The chemical problem at this site was that greasy and charged groups shared one mostly helical surface. Leucine, isoleucine and phenylalanine side chains lay among glutamates, an aspartate and several arginines, so a binder had to cover hydrocarbon without stranding the neighboring charges away from water. The target was N-(5'-phosphoribosyl)anthranilate isomerase from Rhodobacterales, possibly just one domain of it, and the binder was a 120-residue nanobody. All structures and binding changes here were computational predictions, and none was checked by measurement.

Target sequence: MCKAGGMKDMPLPISPDRWLGHLFASRAAASGGVVRRSTRDIERIVGRERFLAELDRRGFRAVENAGQIIVFCNRDAVRILR

Starting nanobody: EVQLVESGGGLVQAGGSLRLSCAASGFSVSTASTYWYRQAPGKEREWVAAITPNGDAIYADSVKGRFTISRDNSKNTVYLQMNSLKPEDTAVYYCNVRKFVGGWIRESYWGQGTQVTVSS

Folding the sequences together gives this model.
């Protein structure tokens, strides 16, 4: 199948599981940081159900803003300040 | 009104098997993700498994290879087949459904739980 590394920059077909694995293996995600992806890409490649199930499995929170989904790759609460 | 009723729990010896059922009413199980959680006394509720409308099944590492989640749309029921049970699987098991109510917003519904006790 696809080779490891660099897959997010390639125009290749990718399974939902591989896409999610690659996203959450990134340095930002692995360090408990923040990742951002297009809402449309998530819907098209993974689907809402599978994506949110993955967040539920990991205990991560996420917000949608202006066509992007921002995932907080840790289990801490998110507070909306305004 | 959405309602979830778990059944199939009980007392079993280590190495044994149980099949839990989550019978749903008020919606079709084919249209929402169904989750199994469990909670042992004095512990936080733990995510166990999920099945999506497309039939994708995902599992916690602690149960992978031993538990299988499945769905029967004609009976509007989701199952958790638990094999090779261990004493650490002892918990109340809860069925949870998360339904979209608009865009990316979900409502969450819980059953009352079913006790699973695994003796050595």
């Amino acid at each position: 199948m696809c080779k490891a590394g660099g897959m997010k920059d390639m125009p290749l077909p990718i399974s939902p599981d591989r896409w999610l694995g690659h996203l959450f293996a990134s340095r930002a995600a692995a360090s408990g940081g923040v990742v951002r992806r297009s809402t449309r890409d998530i819907e098209r490649i993974v689907g809402r159900e599978r994506f949110l199930a993955e967040l539920d499995r990991r205990g991560f929170r996420a917000v949608e803003n202006a066509g992007q989904i921002i995932v907080f790759c840790n289990r801490d609460a998110v507070r909306i300040l305004r | 009104e959405v309602q979830l009723v778990e059944s199939g729990g009980g007392l079993v010896q280590a190495g044994g098997s149980l099949r839990l059922s989550c019978a749903a009413s008020g919606f079709s199980v084919s249209t929402a993700s169904t989750y199994w959680y469990r909670q042992a006394p004095g512990k936080e509720r733990e995510w166990v498994a999920a099945i999506t409308p497309n039939g994708d099944a995902i599992y916690a590492d602690s149960v992978k290879g031993r538990f299988t989640i499945s769905r029967d749309n004609s009976k509007n029921t989701v199952y958790l087949q638990m094999n090779s049970l261990k004493p650490e699987d002892t918990a109340v098991y809860y069925c949870n459904v998360r339904k979209f109510v608009g865009g990316w917003i979900r409502e969450s519904y819980w059953g009352q739980g079913t006790q699973v006790t695994v003796s050595s």

Numbering runs sequentially along each chain, with no antibody scheme, and residues belong to the nanobody unless marked as the target's. At the start, W104 in CDR3 lay in a largely hydrophobic patch around target F51 and L52. S33, T52 and P53 gathered around target E49, while Y35, R98 and R106 converged on target D56. A script chose the swaps and applied each set to the best design so far, which I call the parent sequence.

## Trial 1: R106L

R106 in CDR3 rested against target L52 and formed a salt bridge with target D56. Predicted binding after R106L was far worse than that of the parent sequence. The variant could not be placed reliably on the target. Leucine kept some hydrocarbon but gave up arginine's reach and charge, which probably mattered beside such an acidic stretch.

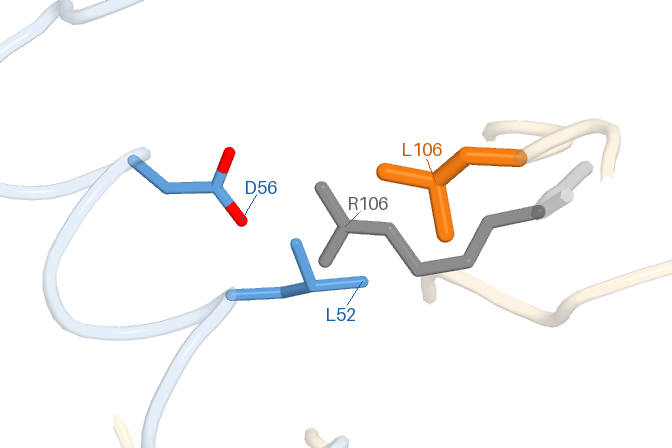
R106L overlaid on the parent's pose near target L52 and D56, with the old side chain gray, the new one orange and target residues blue. Here and below, any dashes link polar atoms that lie close in one sampled model; the description keeps to bonds found in a majority of the models.

## Trial 2: I58L

I58 in CDR2 lay against target R50 and A53. Carrying I58L, the nanobody was predicted to be a stronger binder, and it became the parent sequence. Leucine touched the same residues, so the contacts alone did not explain the gain. Moving the branch point one carbon outward may have given a more comfortable fit against the helix.

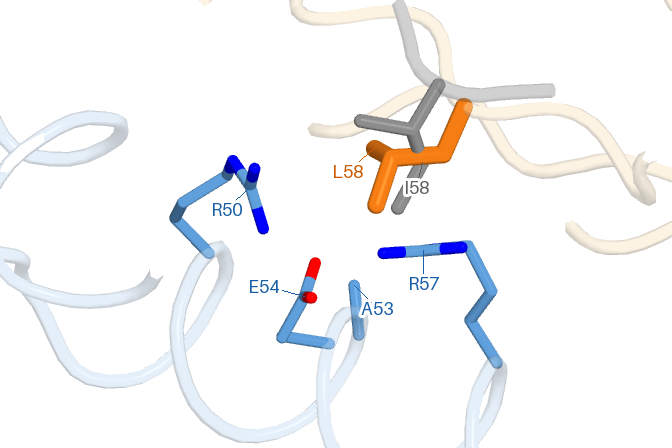
I58L with target R50, A53, E54 and R57.

## Trial 3: V29I+T52I+F100N

V29 in CDR1 had no lasting contact, T52 in CDR2 touched target E49, and F100 in CDR3 covered target R48, E49 and L52. The modelled complex with V29I+T52I+F100N held together more tightly than the parent's, and all three swaps were carried forward.

I52 reached target R50 as well as E49, while I29 and N100 had no consistent partners. R106 moved its salt bridge from target D56 to target E49, and the G103 backbone lost its hydrogen bond to target R48. Isoleucine plausibly suited the hydrocarbon stems of the charged residues, but its contribution was not isolated.

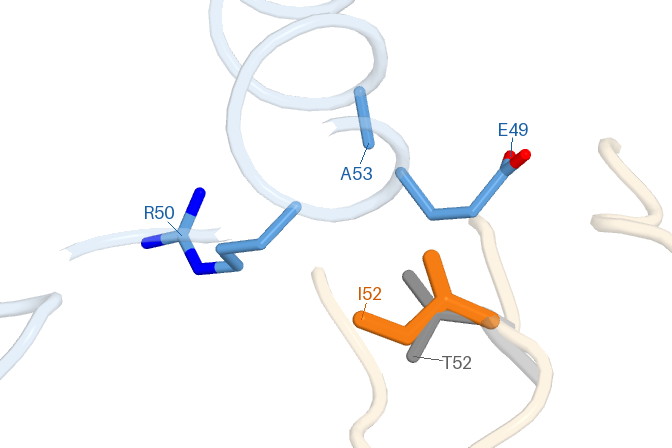
T52I with target E49, R50 and A53.

## Trial 4: Y35F+G103I

Y35 in CDR1 touched target A53 and D56 and hydrogen-bonded to the latter, while G103 in CDR3 only grazed target R48. From the prediction, it seemed that Y35F+G103I left affinity much lower.

The nanobody shifted on the target. F35 lay against target A53, D56 and R57, and I103 found no stable partner. S33 lost its hydrogen bond to target E49, which the N54 backbone picked up, and W104 traded target T39 for target I80. Either the missing hydroxyl or a bulky residue replacing a flexible glycine could have been responsible.

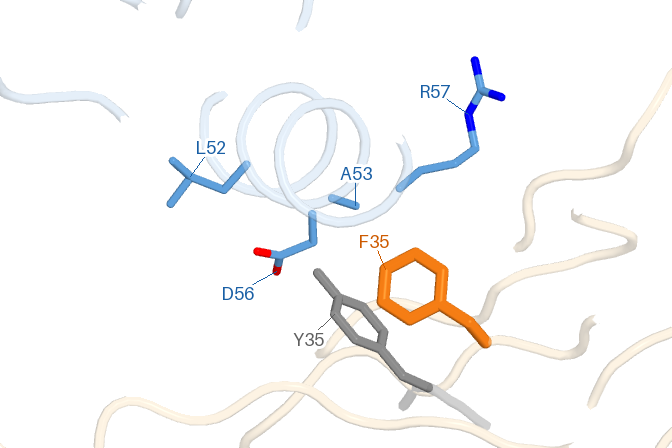
Y35F with target L52, A53, D56 and R57.

## Trial 5: P53L+G103T

P53 in CDR2 leaned on target E49, and G103 sat at the edge of target R48. For this nanobody, P53L+G103T hindered predicted binding.

L53 kept the contact with target E49, and T103 settled against target R48. However, W104 lost target I42 and its hydrogen bond to target E43, and framework W47 lost target D56. A branched neighbor may have nudged the tryptophan out of place, although removing the rigid proline could also have cost something.

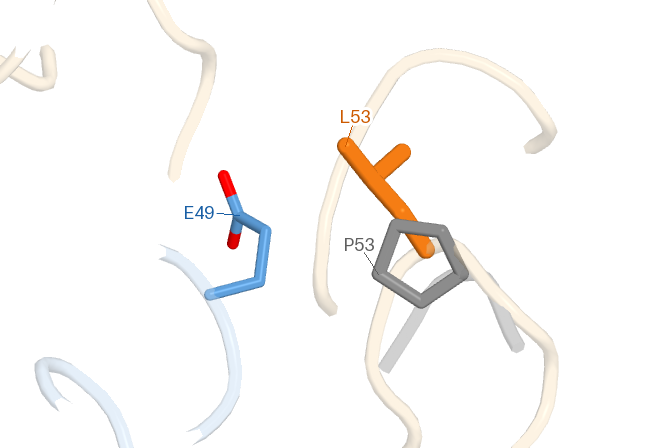
P53L with target E49.

## Trial 6: Y35V+I52Y

Y35 hydrogen-bonded to target D56 beside target A53, and I52 covered target E49 and R50. Per the model, Y35V+I52Y moved binding sharply downward from the parent sequence. No dependable arrangement of the complex emerged. Valine could offer the aspartate no side-chain hydrogen bond, and tyrosine may have been too large at position 52, but the two effects could not be separated.

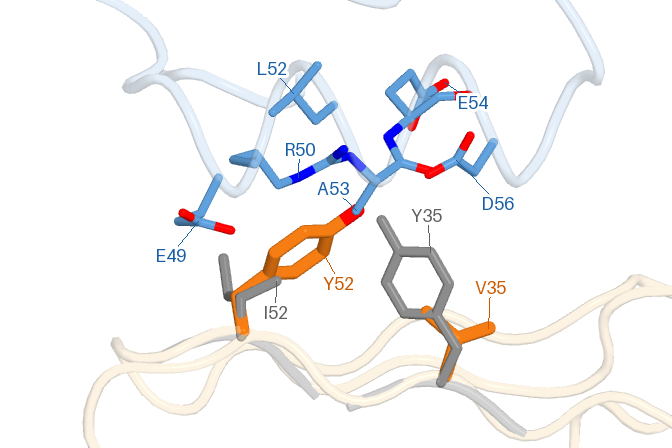
Y35V+I52Y overlaid on the parent's pose, with target E49, R50, L52, A53, E54 and D56.

## Trial 7: A57T

The nanobody's A57, in CDR2, made no regular contact with the target. Computed binding after A57T was on par with that of the parent sequence, and alanine stayed. Threonine made no regular contact either, so its extra hydroxyl and methyl presumably had nothing to work with.

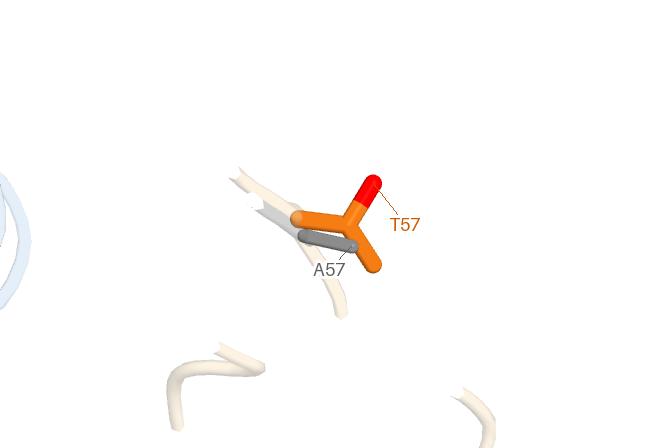
A57T, with no target residue near enough to draw.

## Trial 8: R98K

R98 in CDR3 formed a salt bridge with target D56. Carrying R98K, the nanobody was expected to bind about as well as the parent sequence, and the swap was not kept. Lysine only brushed the aspartate. This suggested that the bridge was worth little overall, as often happens when an ion pair must compete with water.

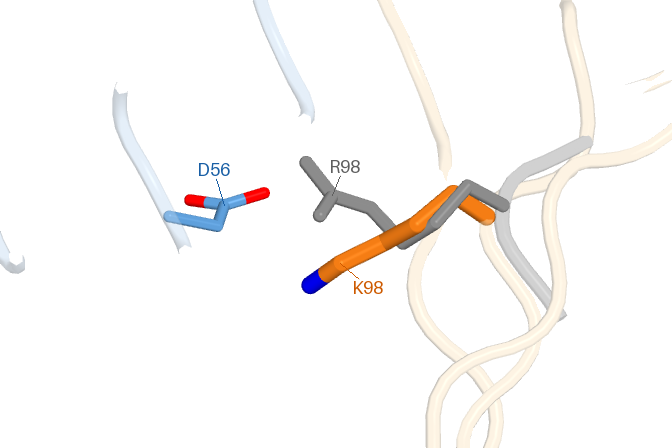
R98K with target D56.

## Trial 9: N100L

N100 had no consistent partner on the target. The N100L complex was computed to be about as tight as the parent's, so asparagine remained. Leucine lay against target R48 and E49, the G103 backbone regained its hydrogen bond to target R48, and R106 switched from target E49 back to target D56. The two arrangements were apparently of similar value, despite the added contact.

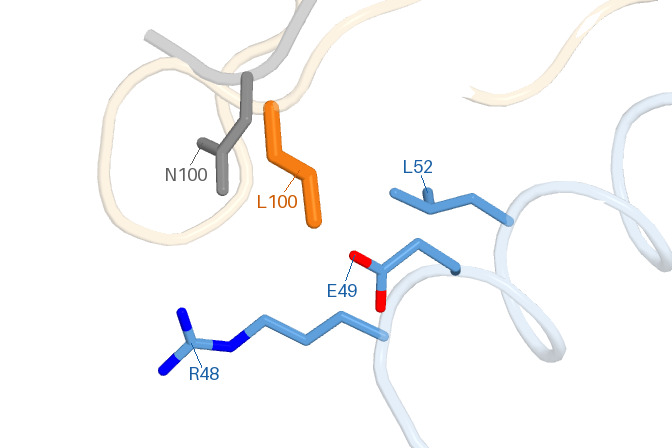
N100L with target R48, E49 and L52.

## Trial 10: W104L

W104 nestled among target T39, I42, E43, R48, F51, L52 and I69, and hydrogen-bonded to target E43. W104L appeared to leave modelled affinity far lower.

Leucine ended up outside that patch, against target V63 and I80. R106 exchanged target E49 for target D56, which also gained contact with R98 and lost it with W47. Hydrophobicity alone was apparently not enough, since leucine had neither the broad face of the indole nor its NH donor.

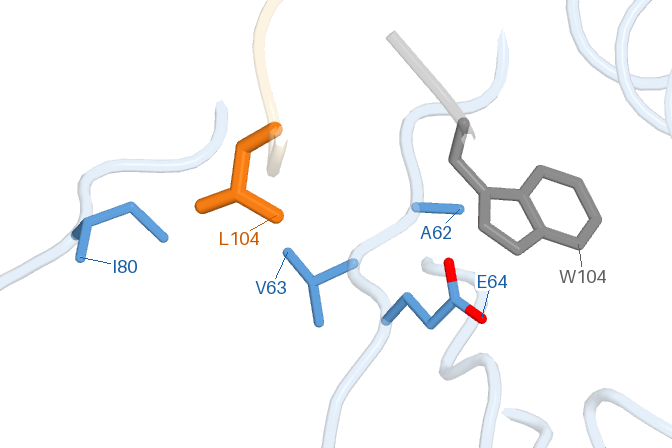
W104L with the parent nanobody overlaid on the new pose, showing target A62, V63, E64 and I80.

## Trial 11: L58D

In the parent sequence, L58 rested on target R50, A53 and R57. L58D hindered binding in the calculation. Aspartate formed a salt bridge with target R57 but also came close to the negative target E54, and W47 lost touch with target D56. The new ion pair probably could not repay the repulsion, the lost nonpolar contact and the cost of stripping water from a carboxylate.

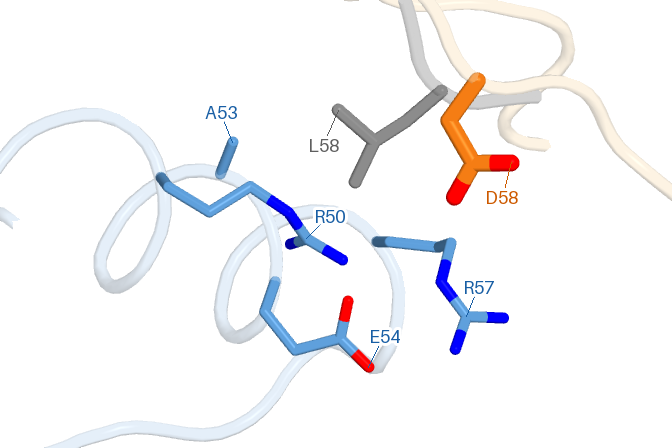
L58D with target R50, A53, E54 and R57.

## Trial 12: Y35N+R98N

Both old residues engaged target D56, R98 through a salt bridge and Y35 through a hydrogen bond, with the tyrosine also touching target A53. Per the model, binding moved upward after Y35N+R98N, and this variant became the parent sequence.

N35 still contacted and hydrogen-bonded to target D56, whereas N98 hardly reached it. As in trial 8, the salt bridge looked dispensable. Smaller polar groups may have satisfied the aspartate with less crowding, though neither swap could be credited alone.

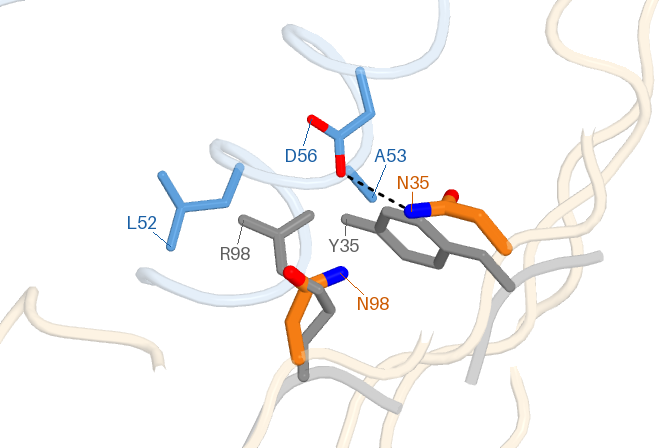
Y35N+R98N with target L52, A53 and D56.

## Trial 13: L58F+Y59F+N98D

L58 lay on target R50 and A53, its CDR2 neighbor Y59 skimmed target R57, and N98 was just within reach of target D56. Predicted binding after L58F+Y59F+N98D was far worse than that of the parent sequence. The model settled on no trustworthy complex. Repulsion between D98 and target D56 was one plausible cause, and an oversized ring at position 58 was another.

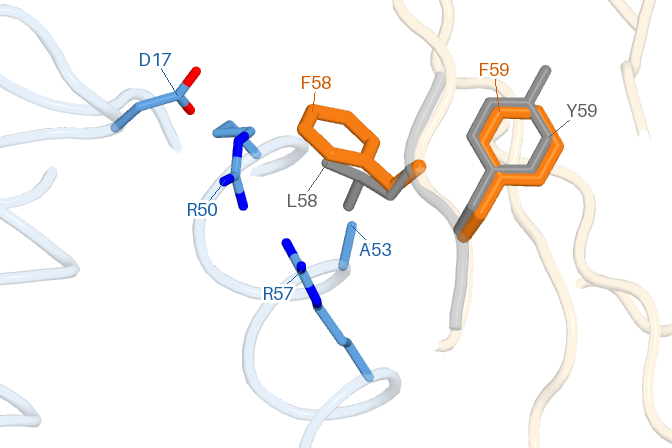
L58F+Y59F overlaid on the parent's pose, with target D17, R50, A53 and R57.

## Trial 14: N35Y+I52T+L58I

These swaps restored the starting residues where N35 bonded to target D56, I52 covered target E49 and R50, and L58 touched target R50 and A53. Carrying N35Y+I52T+L58I, the nanobody was predicted to be a much weaker binder, and its placement became uncertain. The same residues had supported a defined complex at the start, alongside R98 and F100, so their value probably depended on the rest of the sequence.

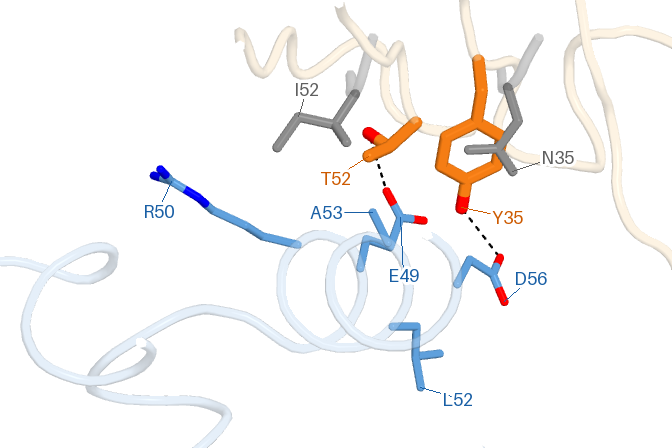
N35Y+I52T with target E49, R50, L52, A53 and D56.

## Trial 15: N100L

In the updated parent sequence, N100 made glancing contact with target E49. The N100L complex was modelled as about equally tight, and the swap was not adopted. Leucine again lay against target R48 and E49. Seeing this in two backgrounds suggested that covering those side chains from position 100 brought little net benefit.

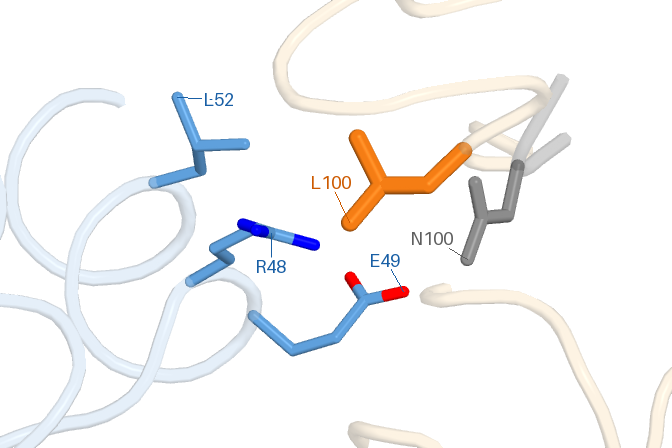
N100L beside target R48, E49 and L52.

## Trial 16: W104F

W104 still occupied the patch around target F51, L52 and I69, with its hydrogen bond to target E43. Judging by the prediction, W104F left affinity far lower. Phenylalanine held no persistent contact with the target. An aromatic ring thus did not suffice either, which pointed to tryptophan's size, its hydrogen bond or both.

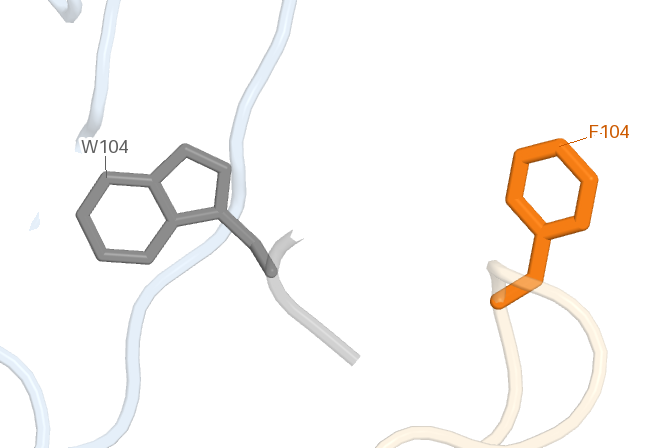
W104F with the parent nanobody overlaid on the new pose and no target residue near enough to draw.

## Trial 17: S33N+N35G+W104I

In CDR1, S33 hydrogen-bonded to target E49 and N35 to target D56, while W104 filled the hydrophobic patch. S33N+N35G+W104I severely hindered computed binding, leaving no credible geometry to inspect. Given trials 10 and 16, losing the tryptophan could have been enough, so little could be learned about the CDR1 swaps.

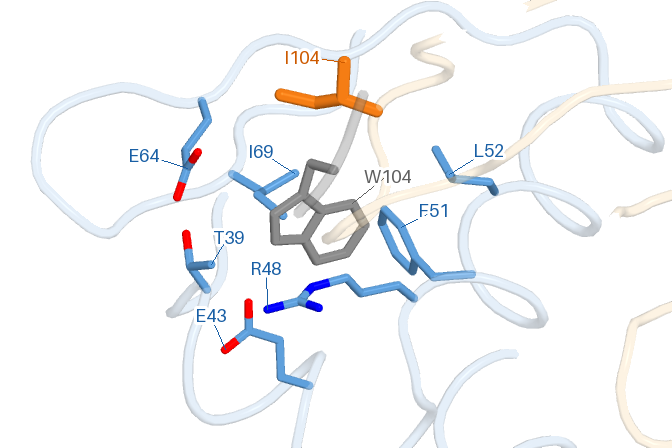
W104I overlaid on the parent's pose, with target T39, E43, R48, F51, L52, E64 and I69.

## Trial 18: N100Y+R106V

N100 lightly touched target E49, while R106 formed a salt bridge with that glutamate and lay against target L52. In the model, N100Y+R106V moved binding downward.

Y100 rested on target E49, but V106 scarcely reached target L52. S33 and N35 lost their hydrogen bonds to the target, although N98 gained one to target D56. In line with trial 1, the missing arginine was the likelier cause, though tyrosine was never tested alone.

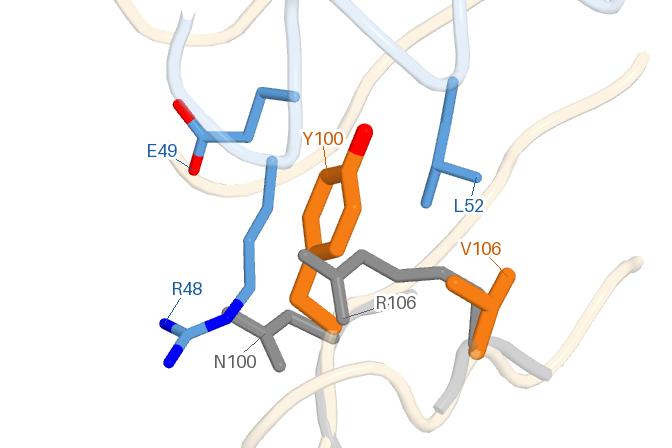
N100Y+R106V with target R48, E49 and L52.

## Trial 19: S33K+G103E+R106K

S33 and R106 both engaged target E49, R106 also touched target L52, and G103 grazed target R48. Predicted binding after S33K+G103E+R106K was far worse than that of the parent sequence, and no convincing bound structure was found.

The charges looked complementary on paper, so shape may have been the problem. Lysine could have crowded position 33 or failed to mimic arginine's flat guanidinium at 106, and glutamate could have strained the loop beside W104.

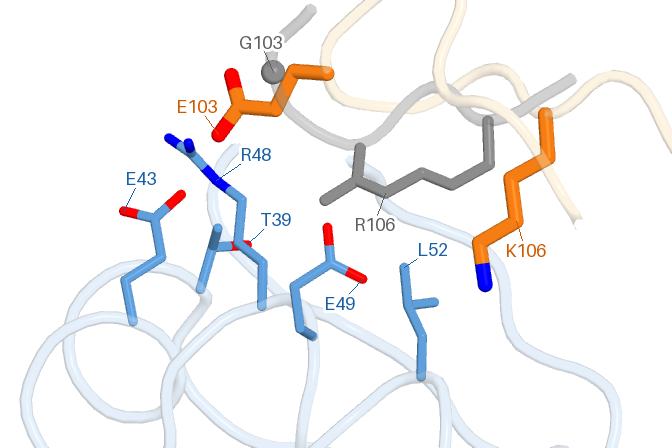
G103E+R106K overlaid on the parent's pose, with target T39, E43, R48, E49 and L52.

## What this target wanted

The best design was the one from trial 12, carrying V29I+Y35N+T52I+I58L+R98N+F100N. It was predicted to bind far better than the starting nanobody, with a confidently modelled interface.

Final nanobody: EVQLVESGGGLVQAGGSLRLSCAASGFSISTASTNWYRQAPGKEREWVAAIIPNGDALYADSVKGRFTISRDNSKNTVYLQMNSLKPEDTAVYYCNVNKNVGGWIRESYWGQGTQVTVSS

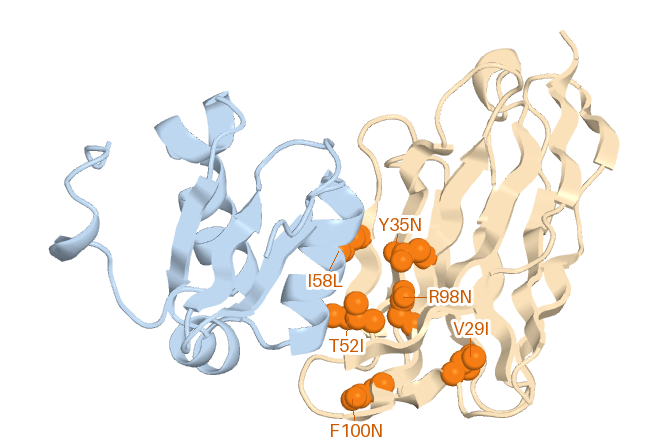
The whole final complex, with the target pale blue, the nanobody pale orange and side chains that differ from the start as orange spheres.

Above all, the predictions favored tryptophan at 104, filling the patch around target I42, F51, L52 and I69 while hydrogen-bonding to target E43. They also favored arginine at 106, lying across target L52 and pairing with a nearby carboxylate, target E49 in the final design. Every variant that replaced G103 fared worse, although each carried other swaps too.

Along the target helix, the preferred designs had medium-sized aliphatic residues, with I52 on target E49 and R50 and L58 on target R50 and A53. Small neutral donors met the acids, S33 at target E49 and N35 at target D56. P53 on target E49 and W47 on target D56 and R57 completed the surface. Framework K64 remained near the like-charged target R57, a possible liability that went untested.

Nanobody positions 57, 98 and 100 tolerated the single swaps tried there but gained nothing from them. The predictions argued against shrinking W104, removing R106 or putting an acid at 58 near target E54. More tentatively, because those swaps came in groups, they also disfavored aromatic rings at 52 or 58 and an acid at 98 beside target D56.